The binder covers a largely helical surface of its target, a HEPN domain-containing protein from a Candidatus Bathyarchaeota archaeon, and extends onto an adjoining loop. Aromatic and aliphatic side chains lie there among acidic and basic ones. The binder is a nanobody, numbered sequentially along its chain rather than by an antibody scheme.

Target sequence: MDDGKVKKIVESLERASKHIIKASEKTVEDEDFHLSIWHGAAEAEYAAFLLSIYGQLHNFYPEIRHTSNKESSTDDYNGRLSEARSLLSKAIELLGSDSKSAYENVRSAIFILRNIENKFGKDRFIRFSAGKS

Starting nanobody: QVQLQESGGGLVQAGGSLRLSCAASGNISSSVIMGWYRQAPGKEREFVAGIIAGYTSYADSVKGRFTISRDNAKNTVYLQMNSLKPEDTAVYYCAALDFARNKDYWGQGTQVTVSS

Computed backbone of the complex, before any changes:
Amino acid sequence: MDDGKVKKIVESLERASKHIIKASEKTVEDEDFHLSIWHGAAEAEYAAFLLSIYGQLHNFYPEIRHTSNKESSTDDYNGRLSEARSLLSKAIELLGSDSKSAYENVRSAIFILRNIENKFGKDRFIRFSAGKS
Amino acid sequence: QVQLQESGGGLVQAGGSLRLSCAASGNISSSVIMGWYRQAPGKEREFVAGIIAGYTSYADSVKGRFTISRDNAKNTVYLQMNSLKPEDTAVYYCAALDFARNKDYWGQGTQVTVSS
Repeated sequence: MDDGKVKKIVESLERASKHIIKASEKTVEDEDFHLSIWHGAAEAEYAAFLLSIYGQLHNFYPEIRHTSNKESSTDDYNGRLSEARSLLSKAIELLGSDSKSAYENVRSAIFILRNIENKFGKDRFIRFSAGKS
Repeated sequence: QVQLQESGGGLVQAGGSLRLSCAASGNISSSVIMGWYRQAPGKEREFVAGIIAGYTSYADSVKGRFTISRDNAKNTVYLQMNSLKPEDTAVYYCAALDFARNKDYWGQGTQVTVSS
């Protein structure tokens, strides 16, 4: 991957991480929590998409794993959000050396973020996603 | 379950234009990645163009000549192909990439042949 492609992916991953940080500063009752998760997931999906193109990974289905606890409390959100941020940071480190592992890390972060969205009611997520492009 | 159907392929002379359509059936979130890939005989499938949440991306070989667009009301993605070259000859596949569910959906493909 050339430097311009790497930069584009890094910028998208950094935007995703900033949205996750904003979400971690809010309670789940805050409308901005869900909006921040949505934006974070969207930026991570864009980064994964770019990785799939530039790394020729479009036919690769990584085994998605994460070590966060099962959904037992609101403390699980902060732990899961921290795990998602760690995965994105690691993906940035790997971009220059192992794009397949970087892709796996980003896909795992996406899974965490979208799982959080699903848990808190589809009507709220449908409302937030329907107005964006 | 998502099903994708491509149309609009055919034979065209170099320098000509074609517009491909991909109609999706089933429930597709507007955040799912929709894209076009192509495969020439004896070659691996390669990315052409994609759209997600308003972001677009293009392979370097088609940038400036191809345009992807999406009509969410019709669940349809379009690929406008201008200034076609013989190198663009391939089977073009529509794809829907659902990273949230770890699932990708593919159409059966439509042939594009560009004669010199």

Every structure and effect described here comes from a computed prediction of the interface, and none is measured. Each design is compared with its parent, the best design up to that point.

Here F99G is examined. In the binder's CDR3, F99 lies against target residues E45, A48, F49, R107 and I110. Predicted binding is greatly diminished by the change, and no reliable binding position emerges. The ring probably anchors the loop across the target's helices, which glycine, having no side chain, cannot do.

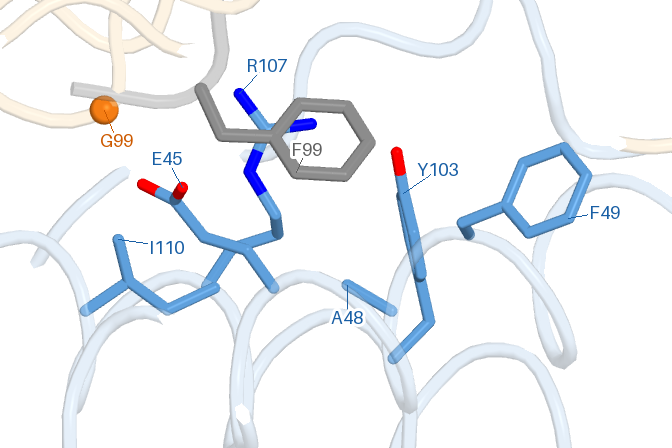
F99G is shown near target E45, A48, F49, R107 and I110, with the old side chain in gray, the new residue in orange and the target's residues in blue. Throughout, dashed lines are the polar contacts of just the one model drawn; the discussion ignores those that don't recur across predictions.

Let's talk about L97P, at a CDR3 residue that only grazes target F49. The change is predicted to hurt binding, and the binder's placement becomes uncertain. With so little direct contact to lose, the likelier cause is that proline's rigid backbone distorts the loop leading to binder F99.

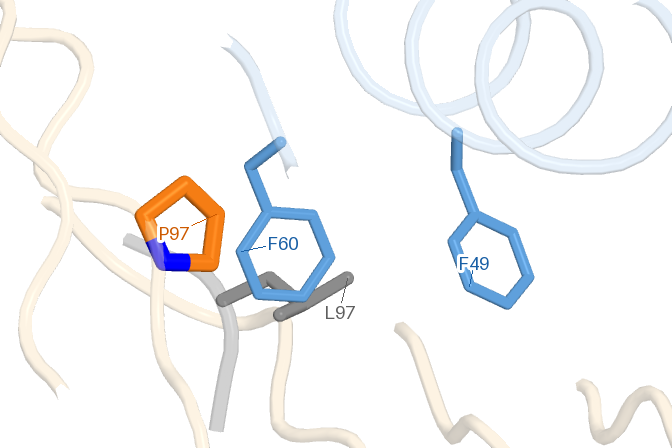
L97P is shown with target F49 and F60.

K103M replaces a CDR3 lysine that has no lasting contact with the target. The variant's predicted grip neither tightens nor loosens appreciably. Methionine makes no lasting contact either, so the charge here seems to matter little. The starting design remains the parent.

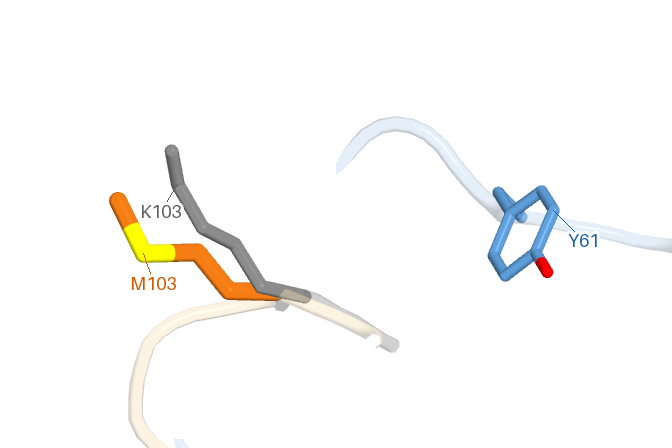
K103M is shown with target Y61.

Here A53R is examined, at a CDR2 alanine that does not steadily touch the target. Predicted binding is enhanced, and this design becomes the parent. The arginine forms a salt bridge with target E45, rests against W38 and A42, and hydrogen bonds to the A42 backbone. Binder S57 also comes to lie on target F49. Reaching these partners apparently outweighs the nearby positive charge of target R114.

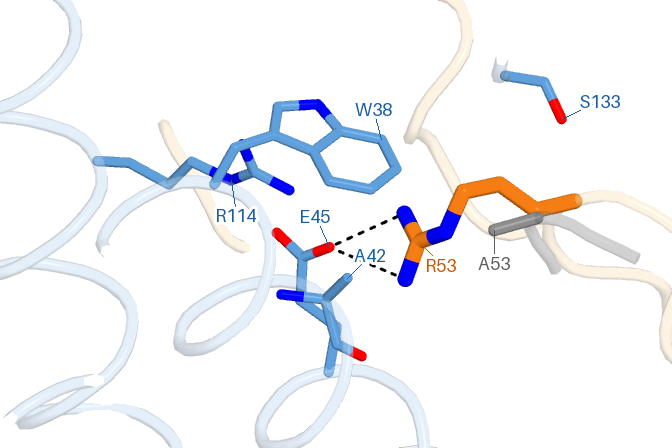
A53R is shown with target W38, A42, E45 and R114.

Let's talk about S31D together with A100F. Binder S31, in CDR1, brushes target E45 and R114, while A100, in CDR3, sits against R114. The pair is predicted to hurt binding badly and is dropped. D31 forms a salt bridge with target R114, and F100 contacts F111, R114 and N115. However, the binder shifts: its R53 loses the hydrogen bond to target A42, its I52 leaves target F49, and its framework R45 loses a backbone hydrogen bond to target H58. The new contacts may come at the expense of the overall fit, though neither change can be singled out.

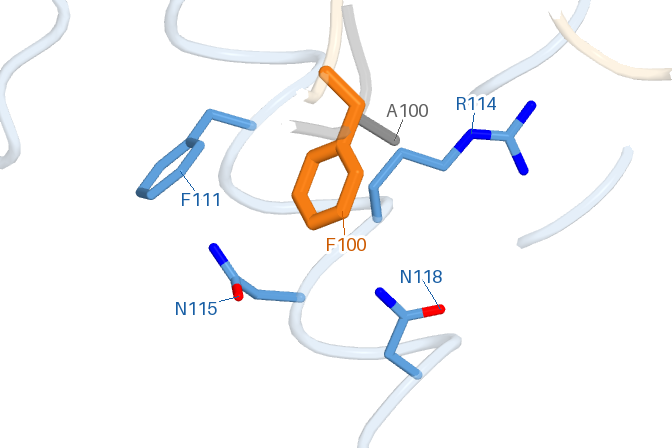
A100F is shown with target F111, R114, N115 and N118.

I33Y puts an aromatic ring in CDR1, where the isoleucine rests on target F49. The variant's predicted grip loosens. Tyrosine still contacts F49, but the backbone hydrogen bond from binder R45 to target H58 disappears. The larger side chain may keep the two surfaces from settling together.

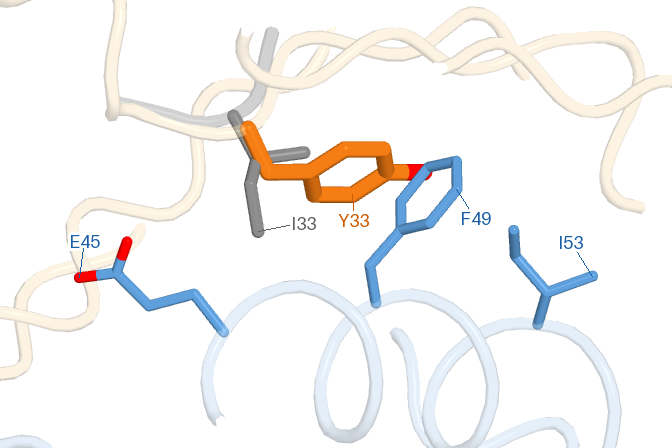
I33Y is shown with target E45, F49 and I53.

Here I33M and A100T are examined together. In the parent, these binder positions touch target F49 and R114, respectively. Predicted binding is sharply diminished. Both new residues keep those partners, while binder R45 again loses its hydrogen bond. The contacts do not explain so large a drop. Either the long methionine or the branched threonine could be crowding the interface.

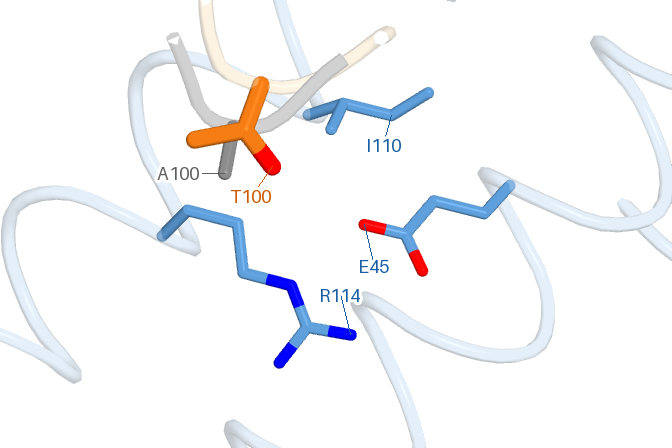
A100T is shown with target E45, I110 and R114.

Let's talk about I33A, which trims the binder side chain lying on target F49. It is predicted to help binding greatly, and it joins A53R in the new parent. Alanine still touches F49, binder F99 gains contact with that same ring, and framework W106 meets target H58. A small residue probably lets its neighbours close in around F49. Binder R45 loses its hydrogen bond here too, so that loss is unlikely to explain the earlier setbacks.

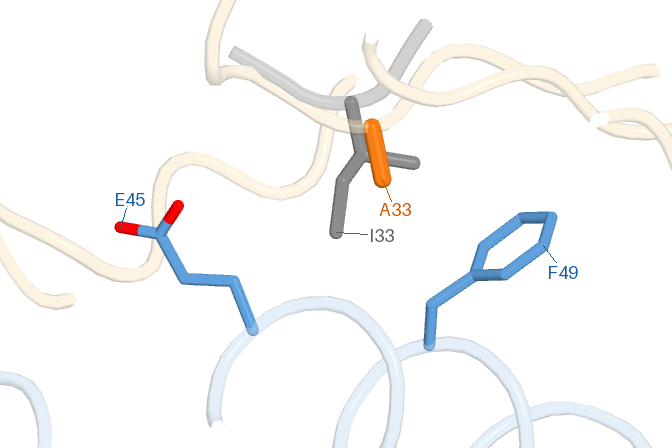
I33A is shown with target E45 and F49.

A33W replaces that alanine, in contact with target F49, with the largest side chain. The variant's predicted grip loosens markedly. Tryptophan touches F49 and binder F47 joins it there, but binder I52 loses its contact with the ring. Taken with the other variants at position 33, this suggests that there is little room for bulk.

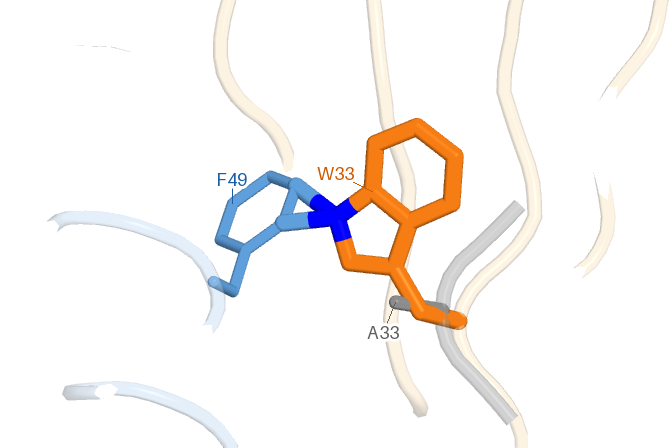
A33W is shown with target F49.

Here R53K is examined. The binder's arginine pairs with target E45, lies against W38 and A42, and hydrogen bonds to the A42 backbone. Predicted binding is strongly diminished. Lysine keeps the salt bridge and touches A42, still close to target R114, but loses the backbone hydrogen bond and the W38 contact. Positive charge alone seems insufficient: arginine's broad, flat tip can serve several partners at once.

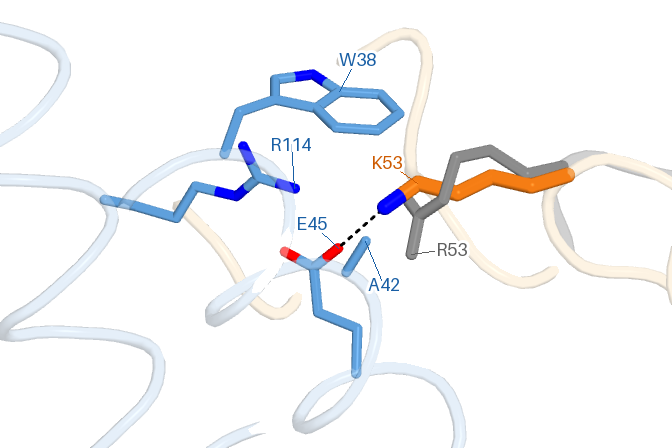
R53K is shown with target W38, A42, E45 and R114.

Let's talk about K103P. In the current parent, this binder lysine just skims target Y61 and R107. The change leaves predicted binding about the same and is not kept. Proline only skims Y61. Binder R45 gains a backbone hydrogen bond to target H58, as do D98 and F99 to target R107, while binder F99 loses target I110 and binder D104 loses target Y61. These gains and losses may roughly cancel.

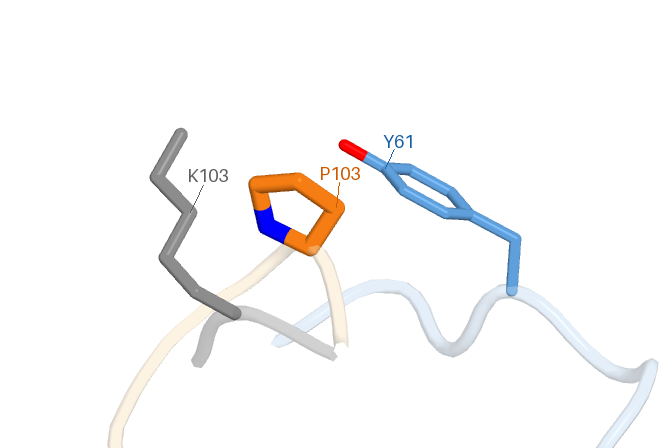
K103P is shown with target Y61.

K103R exchanges the same lysine, with its glancing contacts to target Y61 and R107, for another basic residue. The predicted grip is essentially unchanged, so the lysine stays. Arginine reaches the same partners just as lightly, consistent with a position at the margin of the interface.

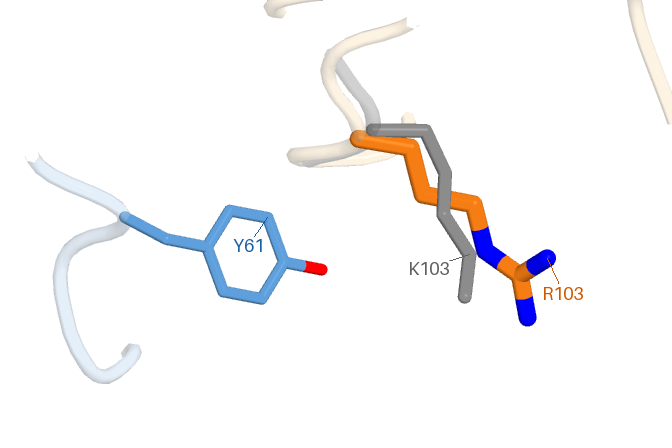
K103R is shown with target Y61.

Here L97R is examined, at a binder leucine that now only brushes target S52 and Y103. Predicted binding is largely unaffected, and the parent stands. The arginine lies against target S52 and H58 and hydrogen bonds to the H58 backbone, while binder R45 regains its own bond to H58. Repulsion from nearby target R107 may offset these gains.

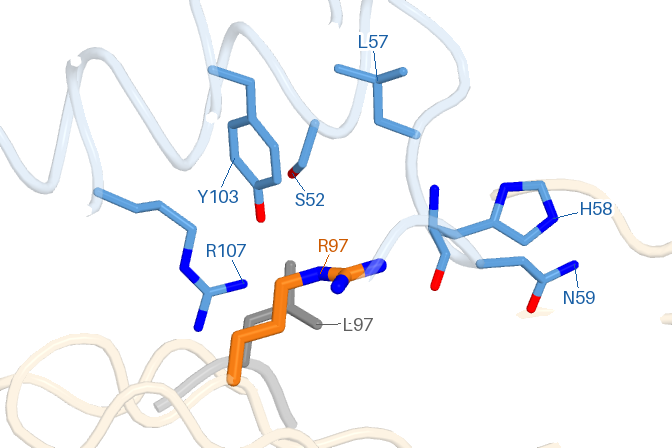
L97R is shown with target S52, H58, Y103 and R107.

Let's talk about I52L together with N102D. In CDR2, binder I52 rests on target E45 and F49. In CDR3, N102 contacts target I64 and hydrogen bonds to R107 and, through the backbone, to Y61. The pair is predicted to help binding, and both changes are carried forward. L52 keeps the same partners. D102 forms salt bridges with target R65 and R107 and sits against H66 with a hydrogen bond. Binder R45 recovers its bond to target H58, while binder R53 leaves target W38. An acid suits this basic patch and is a plausible source of the gain, but neither change is tested alone.

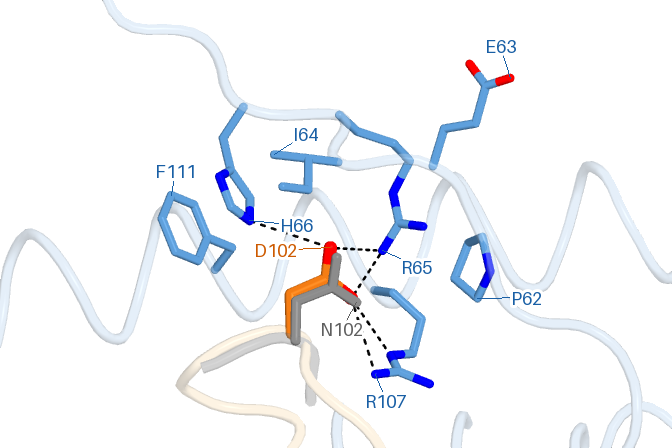
N102D is shown with target I64, R65, H66 and R107.

R53A and D102N together restore two starting residues. In the parent, binder R53 engages target A42 and E45, and D102 engages target R65, H66 and R107. The variant's predicted grip loosens greatly. Alanine has no steady contact, and asparagine returns to target I64 and a hydrogen bond with R107. The loss of salt bridges at both sites is the likely cause. The earlier single changes support a role for R53, but the share due to D102 remains unknown.

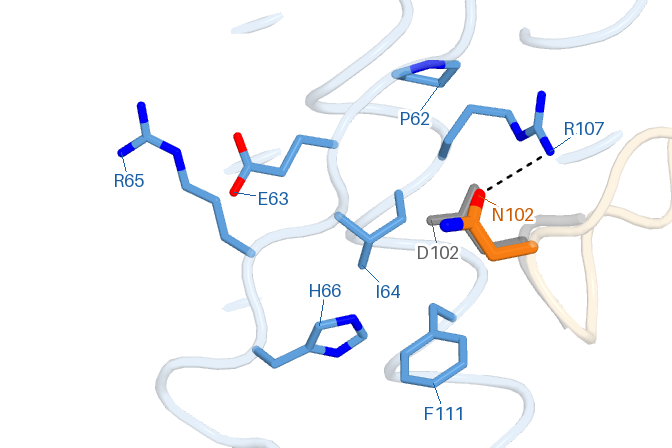
D102N is shown with target I64, R65, H66 and R107.

The best design overall carries I33A, I52L, A53R and N102D. It is predicted to bind far better than the starting nanobody, with a confidently modelled interface.

Final nanobody: QVQLQESGGGLVQAGGSLRLSCAASGNISSSVAMGWYRQAPGKEREFVAGILRGYTSYADSVKGRFTISRDNAKNTVYLQMNSLKPEDTAVYYCAALDFARDKDYWGQGTQVTVSS

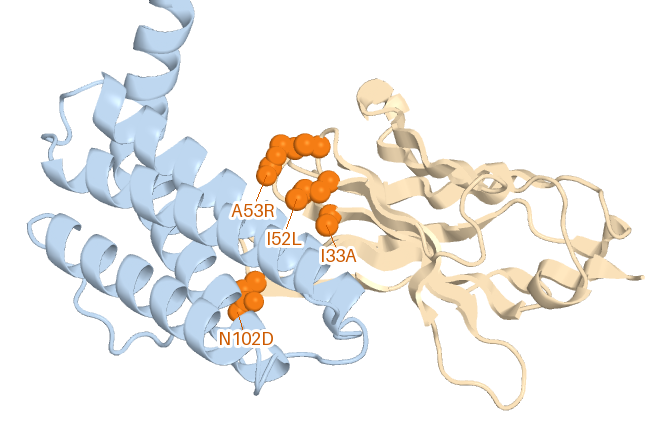
The final complex is shown with the target in pale blue, the binder in pale orange and the side chains that differ from the start as orange spheres.

Against this target, the predictions favor a close fit around its F49. At binder position 99 they favor keeping the phenylalanine that spans target E45, A48, F49, R107 and I110, and at position 33 a small residue such as alanine. Position 53 does best with arginine, which reaches both target E45 and the A42 backbone. An aspartate at 102, facing target R65, H66 and R107, and an aliphatic residue at 52 are also favored, although the evidence for D102 and L52 is joint. In the modelled complex, the binder's framework Y37, R45 and W106 add contact around target H58.

The predictions argue against glycine at binder position 99, aromatic bulk at 33, lysine or alanine at 53, and proline at 97. Enlarging A100 calls for caution, since both designs that do so fare much worse, though each carries another change. Position 103 tolerates every substitution tried and gains from none.